# Covering a Proline- and Isoleucine-Rich Patch with a Nanobody

## The surface to be covered

The patch of target that this binder covers is mostly nonpolar, built from prolines, an isoleucine and a methionine, with a lysine and glutamates set among them. It belongs to a DUF1573 domain-containing protein from Bacteroidota, and the chain shown may be one domain of it. The binder is a nanobody of 113 residues. Both sequences are numbered sequentially along the chain, not by an antibody scheme.

Target, DUF1573 domain-containing protein: MKKFIITAFIAVSGMIAQAQTTPEVENKKQADIAFDKETHDFGAIPQNIPATYTFTFKNSGKEPLIVTNAVASCGCTTPEWTKEPIMPGKKGFIKATYNAASLGVFNKAVTVMSNGKKGTLTLYIKGDVKAPGEIQPGSKTVN

Starting nanobody: QVQLQESGGGLVQAGGSLRLSCAASGNIISTYANGWYRQAPGKEREFVAAILPNGGTSYADSVKGRFTISRDNAKNTVYLQMNSLKPEDTAVYYCASGNFRYWGQGTQVTVSS

Structure prediction before any mutation:
């Protein structure tokens, strides 16, 4: 009885391991969205030249991830995002473009909605819009 | 070995409609993400639409509101309903299944102006 049980378990374990190469669904897992960073500071930027930053994320979950929407806190900010499903371990993006029409310091939110574990996340872009001629050459976040 | 067969392509006038079908030889439509990609002559293949195991959908911006992805799990088939077709939609349409691991041979869609 002991020897039979041990032999049967080994054989079943071997077959179960081979069956794991088939298309089985891991229904108990969820997609999960993980950003490298959630705030970007453009610093000083010139007026009326749109500034764009791309937030990169990884699907750290076990299920395909979809970004269902990204919504800016104002019409001054335009989000774009990866539309195709992001498979486990693969990367996607949320791109945010600020129109830089109003002078001065800004801090704008982009709310990201997904089928991931958290559901929603908030990203921030900030900076300081300067009048033309006030911007010194430097890291560029302009067109 | 999973095989995918697209059908329903053809020639249609602008403003018209087509329905693409993708029949899978294995039971994968309900268990994995499935979708459609397209490739126009001289262009890179681009995403069109996807449906997840839980029924969630996603669309490329260029087709959202005009195209609808759906499935019949009992028939192991995924569909793409294409309405308000434009000449820019002319391409070979590929079914992708098994979390986009498996691909069909493609079906030609031609939209005349």

Everything here is computed, not measured: complexes are modelled, and binding is judged from how favorable each modelled interface looks.

Most of the target residues involved lie in loops: E63, P64, I66, K83, E84, P85, M87 and N115. T68 sits in a strand. In the starting model, the binder's CDR1 places A33 against the target's P64. In CDR2, A50 touches P85, L52 covers I66 and P85, and S58 meets I66 while its side chain hydrogen-bonds to the backbone of K83. CDR3 brings N99 to P64 and M87, and F100 to P85 and M87. Framework residues complete the contact: Y37 packs against and hydrogen-bonds to E84, F47 covers K83, E84 and P85, and D61 forms a salt bridge with K83.

Each step below makes one or more substitutions in the parent, meaning the best design so far. A variant becomes the new parent only if its predicted binding is better.

## CDR2 and CDR1, facing P64 and I66

What happens when CDR2 takes L52F, G56R and S58G together? In the parent, L52 covers the target's I66 and P85, G56 only grazes I66, and S58 touches I66 and hydrogen-bonds to the backbone of K83.

Prediction: binding is greatly reduced, and the parent stays. The model no longer settles on a reliable placement, so no new contacts can be read. Glycine has no side chain to replace the serine's hydrogen bond, which may contribute, but the three substitutions cannot be separated.

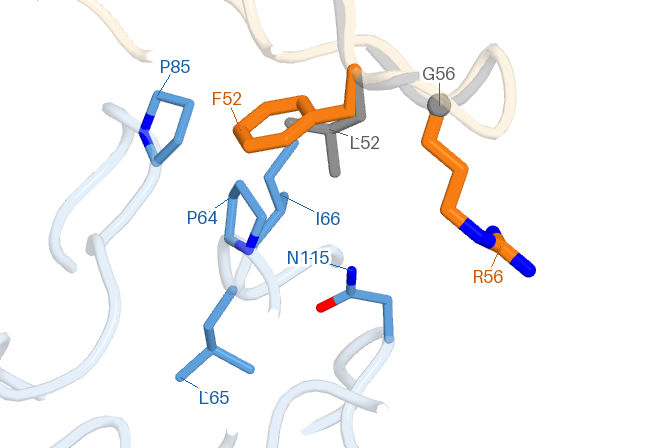
L52F and G56R laid onto the parent's pose, with the old side chains gray, the new ones orange and the target's P64, L65, I66, P85 and N115 blue. Throughout, dashed lines are the polar contacts of just the one model drawn; the text follows the consensus of the predictions, so the two can differ.

How does A33D fare in CDR1, where the small A33 rests on the target's P64?

Prediction: affinity falls sharply, so A33 is kept. The variant's interface is too uncertain to give contacts for D33. A likely reason is that aspartate brings a negative charge to a spot where the parent offers proline a small nonpolar surface.

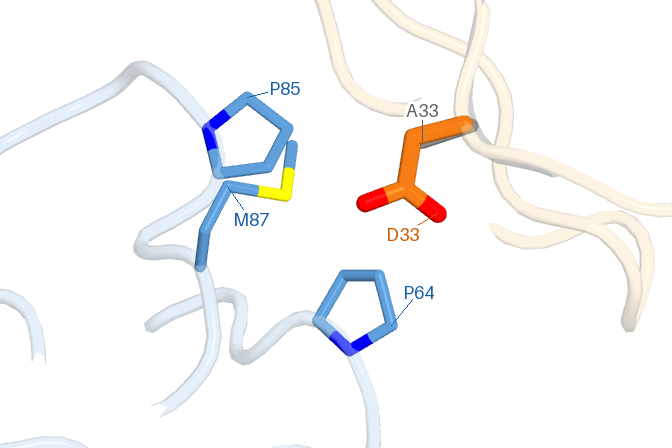
A33D laid onto the parent's pose, near the target's P64, P85 and M87.

Does Y32A matter, given that Y32, also in CDR1, has no lasting contact with the target in the parent?

Prediction: it does, with binding greatly reduced, and Y32 remains. A32 has no dependable contacts to report. The parent's contacts do not explain this loss.

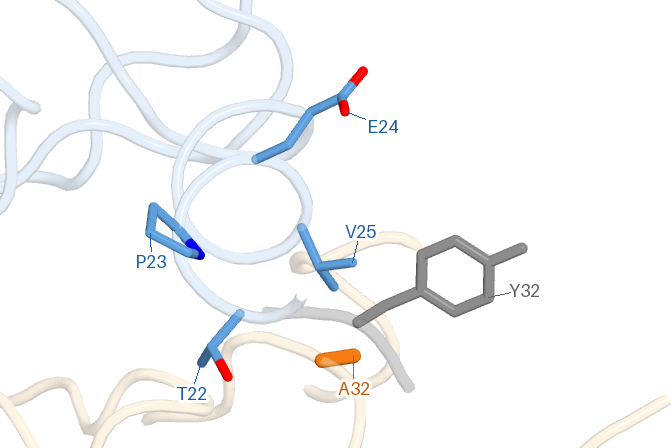
Y32A, with the target's T22, P23, E24 and V25.

What if A33Y, S58A and Y59K are combined? A33 rests on the target's P64, S58 touches I66 and hydrogen-bonds to the K83 backbone, and Y59, in CDR2, just brushes K83.

Prediction: a large drop in affinity leaves the parent in place. The modelled complex is not trustworthy enough to show where the new side chains go. Alanine cannot make the serine's side-chain hydrogen bond, and K59 puts a positive charge near a lysine; either could hurt, but the step does not say which substitution matters.

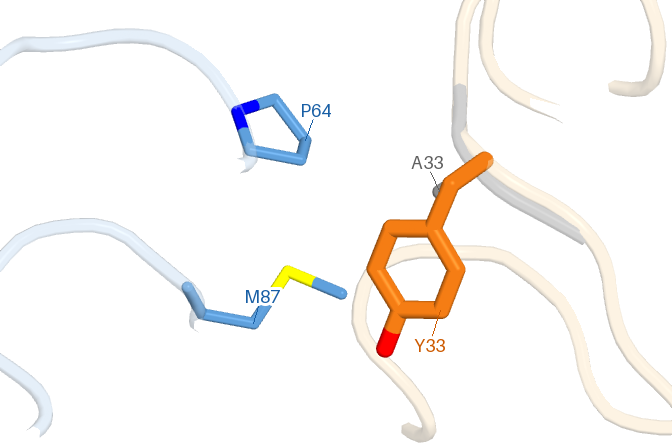
A33Y laid onto the parent's pose, near the target's P64 and M87.

## CDR3 beside M87, and CDR2 beside I66

In CDR3, N99 lies against the target's P64 and M87. What does N99D do?

Prediction: binding is reduced, though less severely than in the steps above, and N99 stays. No clear set of contacts emerges for D99. Asparagine and aspartate are nearly the same size, so the added negative charge, poorly matched to proline and methionine, is the probable cause.

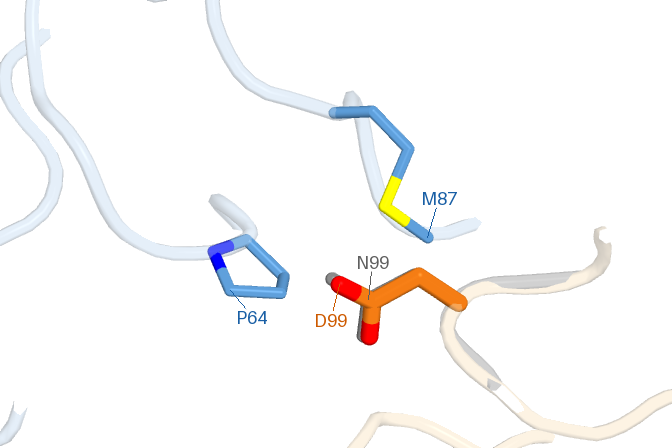
N99D laid onto the parent's pose, near the target's P64 and M87.

G56 has no side chain and only skims the target's I66. What does G56L change?

Prediction: affinity rises greatly, and L56 is carried forward in the new parent. L56 now covers I66, T68 and N115. Since this is the only substitution, the gain belongs to it, and the likely reason is the nonpolar surface that leucine adds beside isoleucine.

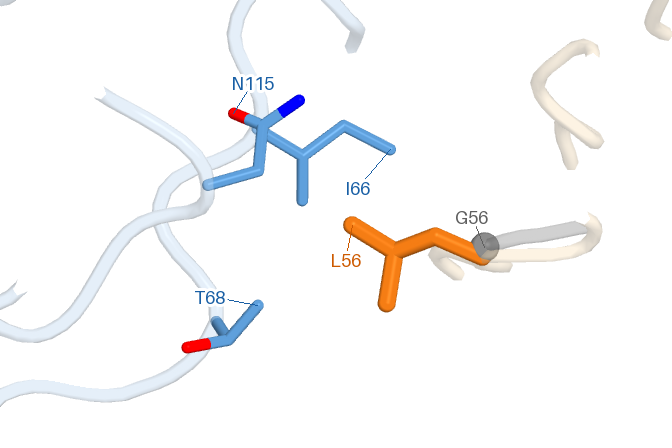
G56L, with the target's I66, T68 and N115.

Could S58D work in CDR2, where S58 touches the target's I66 and hydrogen-bonds to the backbone of K83?

Prediction: binding is greatly reduced, and S58 is retained. The model gives no firm position for D58. A nearby lysine might seem to welcome a negative charge, but S58 also rests on nonpolar I66, where a charge is probably costly.

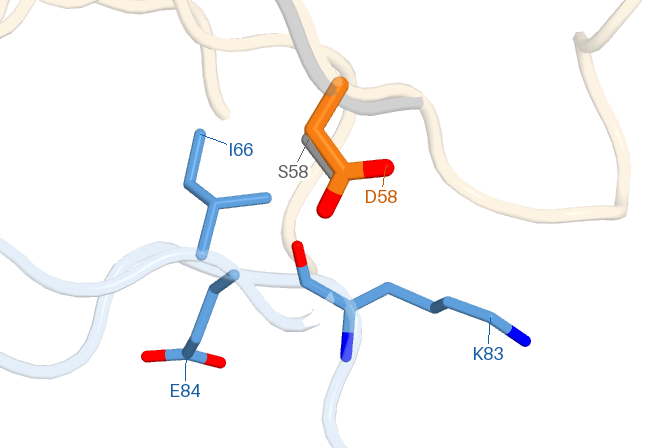
S58D laid onto the parent's pose, near the target's I66, K83 and E84.

Now L52I, L56H and N99V are made together. L52 covers the target's P64, I66 and P85 in this parent, L56 covers I66, T68 and N115, and N99 touches P64 and M87. What is the result?

Prediction: affinity falls steeply, and all three parent residues stay. The contacts of the variant cannot be read with any assurance. Histidine is more polar than leucine and may suit I66 less well, but the loss cannot be assigned to one substitution.

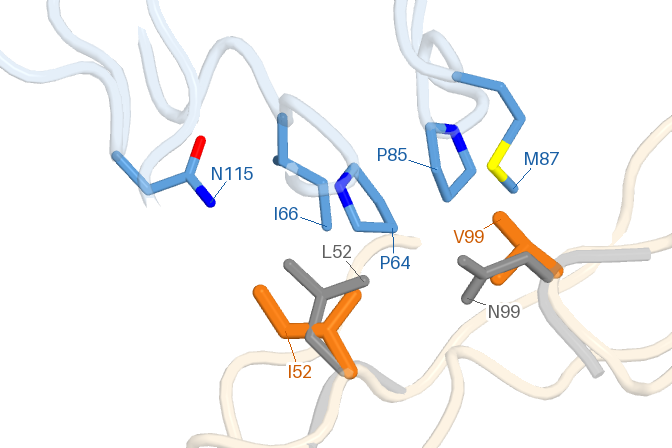
L52I and N99V laid onto the parent's pose, near the target's P64, I66, P85, M87 and N115.

## CDR3 beside P85 and M87

F100 packs against the target's P85 and M87. What follows from F100R?

Prediction: binding is improved, and R100 joins the parent. It forms a salt bridge with the target's E84 and keeps the contact with M87, while the contact with P85 is no longer listed. The opposite charges of arginine and glutamate plausibly account for the gain.

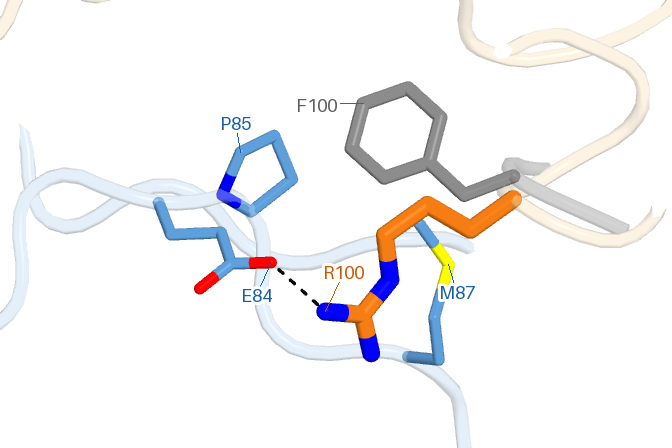
F100R, with the target's E84, P85 and M87.

What if A33L, S58K and R100N arrive together? A33 rests on the target's P64, S58 touches I66 and hydrogen-bonds to the K83 backbone, and R100 pairs with E84 and packs against M87.

Prediction: affinity falls by a large margin, so the parent is unchanged. No reliable interface is modelled. Asparagine is uncharged and cannot keep the salt bridge with E84, while K58 adds a positive charge near K83; both are possible causes, and neither is isolated.

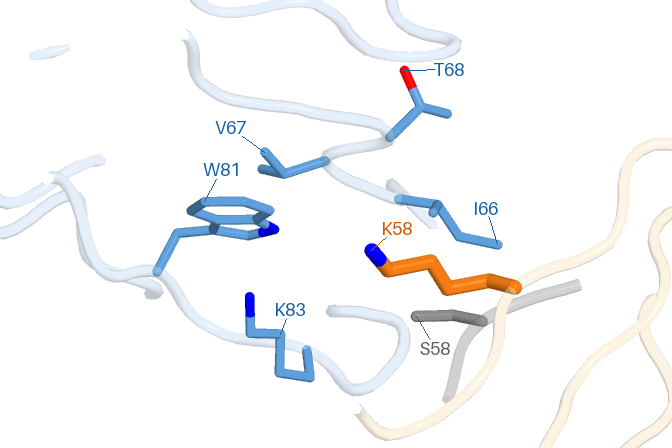
S58K, with the target's I66, V67, T68, W81 and K83.

## CDR2 against I66 and K83

Is L52F acceptable as a lone substitution? In the current parent, L52 packs against the target's I66.

Prediction: binding is greatly reduced, and L52 stays. F52 has no well-defined contacts in the model. Phenylalanine is also nonpolar, so the larger, flat ring may simply fit this spot poorly.

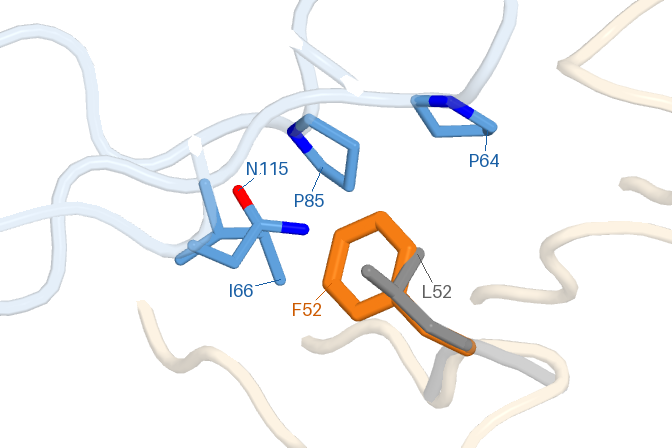
L52F laid onto the parent's pose, near the target's P64, I66, P85 and N115.

S58 still touches the target's I66 and hydrogen-bonds to the backbone of K83. Can S58Y replace it?

Prediction: affinity falls heavily, and the serine remains. The placement of Y58 is unresolved. Tyrosine keeps a hydroxyl group but is far bulkier, so size is the likelier problem.

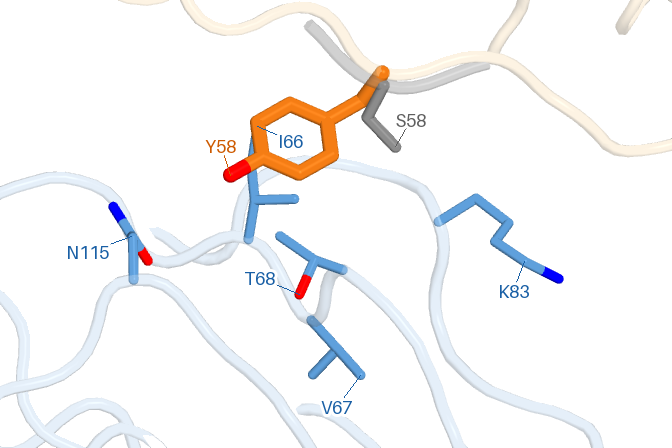
S58Y laid onto the parent's pose, near the target's I66, V67, T68, K83 and N115.

Next come L52R, L56V and S58G. L52 packs against the target's I66, L56 covers I66, T68 and N115, and S58 adds its contact with I66 and its hydrogen bond to the K83 backbone. How does the trio perform?

Prediction: a severe loss of binding, with the parent kept. Nothing definite can be said about the new contacts. Arginine puts a charge where leucine meets isoleucine, and glycine gives up the serine's hydrogen bond; these are plausible costs that the step cannot tell apart.

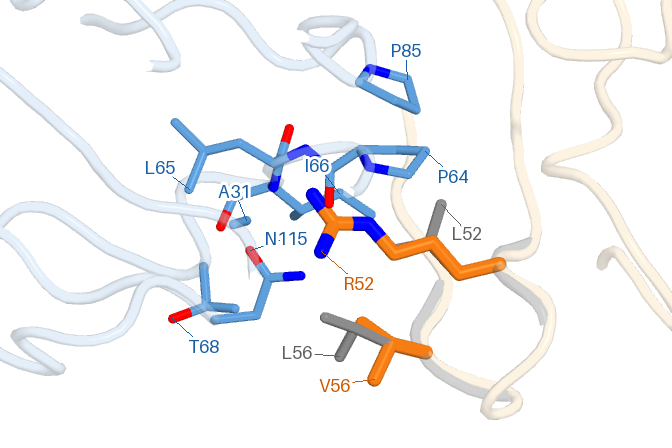
L52R and L56V laid onto the parent's pose, near the target's A31, P64, L65, I66, T68, P85 and N115.

What does L52P do to the residue that packs against the target's I66?

Prediction: affinity falls drastically, and L52 is kept. The model offers no convincing pose for P52. Proline is smaller than leucine and restricts the backbone, which may disturb the loop as well as the contact.

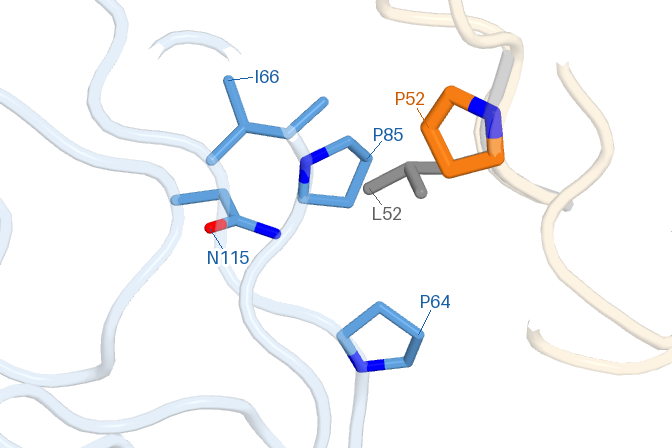
L52P laid onto the parent's pose, near the target's P64, I66, P85 and N115.

And L52G, which removes the side chain that meets the target's I66?

Prediction: binding is again greatly reduced, and the parent holds. Contacts for G52 are left undetermined. Losing leucine's nonpolar side chain is the simplest explanation.

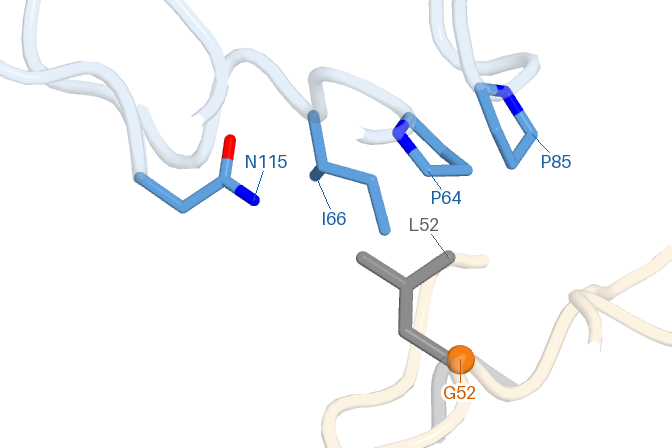
L52G laid onto the parent's pose, near the target's P64, I66, P85 and N115.

## CDR1 and CDR2 together

What do A33L, L56I and T57Y do as a set? A33 rests on the target's P64, L56 covers I66, T68 and N115, and T57 merely grazes I66.

Prediction: binding is improved, and all three are carried forward. L33 reaches both P64 and P85. I56 keeps I66 but loses T68 and N115, and Y57 still only grazes I66. Elsewhere, the binder's L52 gains N115, and D61 now packs against K83 too. The broader nonpolar contact of L33 may help, but no single substitution can be credited.

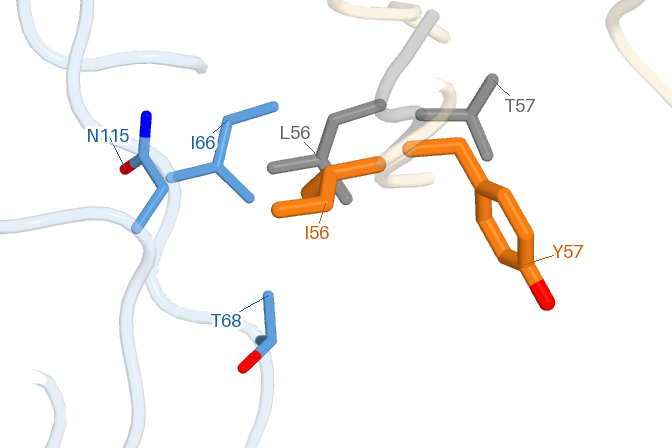
L56I and T57Y, with the target's I66, T68 and N115.

This last parent is the best design overall. It differs from the start by A33L, G56I, T57Y and F100R, its modelled interface is confident, and its predicted binding is greatly improved over the starting nanobody.

Final nanobody: QVQLQESGGGLVQAGGSLRLSCAASGNIISTYLNGWYRQAPGKEREFVAAILPNGIYSYADSVKGRFTISRDNAKNTVYLQMNSLKPEDTAVYYCASGNRRYWGQGTQVTVSS

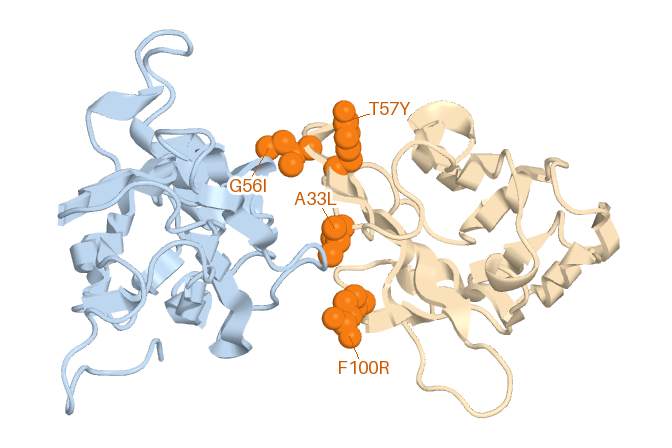
The whole final complex, with the target pale blue, the binder pale orange and the side chains that differ from the start shown as orange spheres.

## What this target wants from a binder

The predictions favor nonpolar side chains over the target's P64, I66 and P85. At position 52 they favor leucine: phenylalanine, proline and glycine each fail alone, while isoleucine and arginine fail only in company. At 56, leucine brings a large gain by itself, and isoleucine works within the final set. Arginine, histidine and valine appear there only in failing groups, so their own effects stay open.

At 58, serine is best kept: it is small and hydrogen-bonds to the K83 backbone. Aspartate and tyrosine fail alone; glycine, alanine and lysine fail in combinations. At 33, alanine serves and leucine is compatible with the best design, whereas aspartate is unfavorable. Tyrosine there remains unresolved.

In CDR3, arginine at 100 is favored for its pairing with E84, and asparagine at 99 is preferred to aspartate. Y32 also seems worth keeping, for reasons the contacts do not show. Y37, F47, A50 and D61 hold their contacts in the final model but are never varied, so their importance is untested.

What the predictions advise against is a negative charge at 33, 58 or 99, and a change to L52. Whether any of these designs binds in reality is unknown.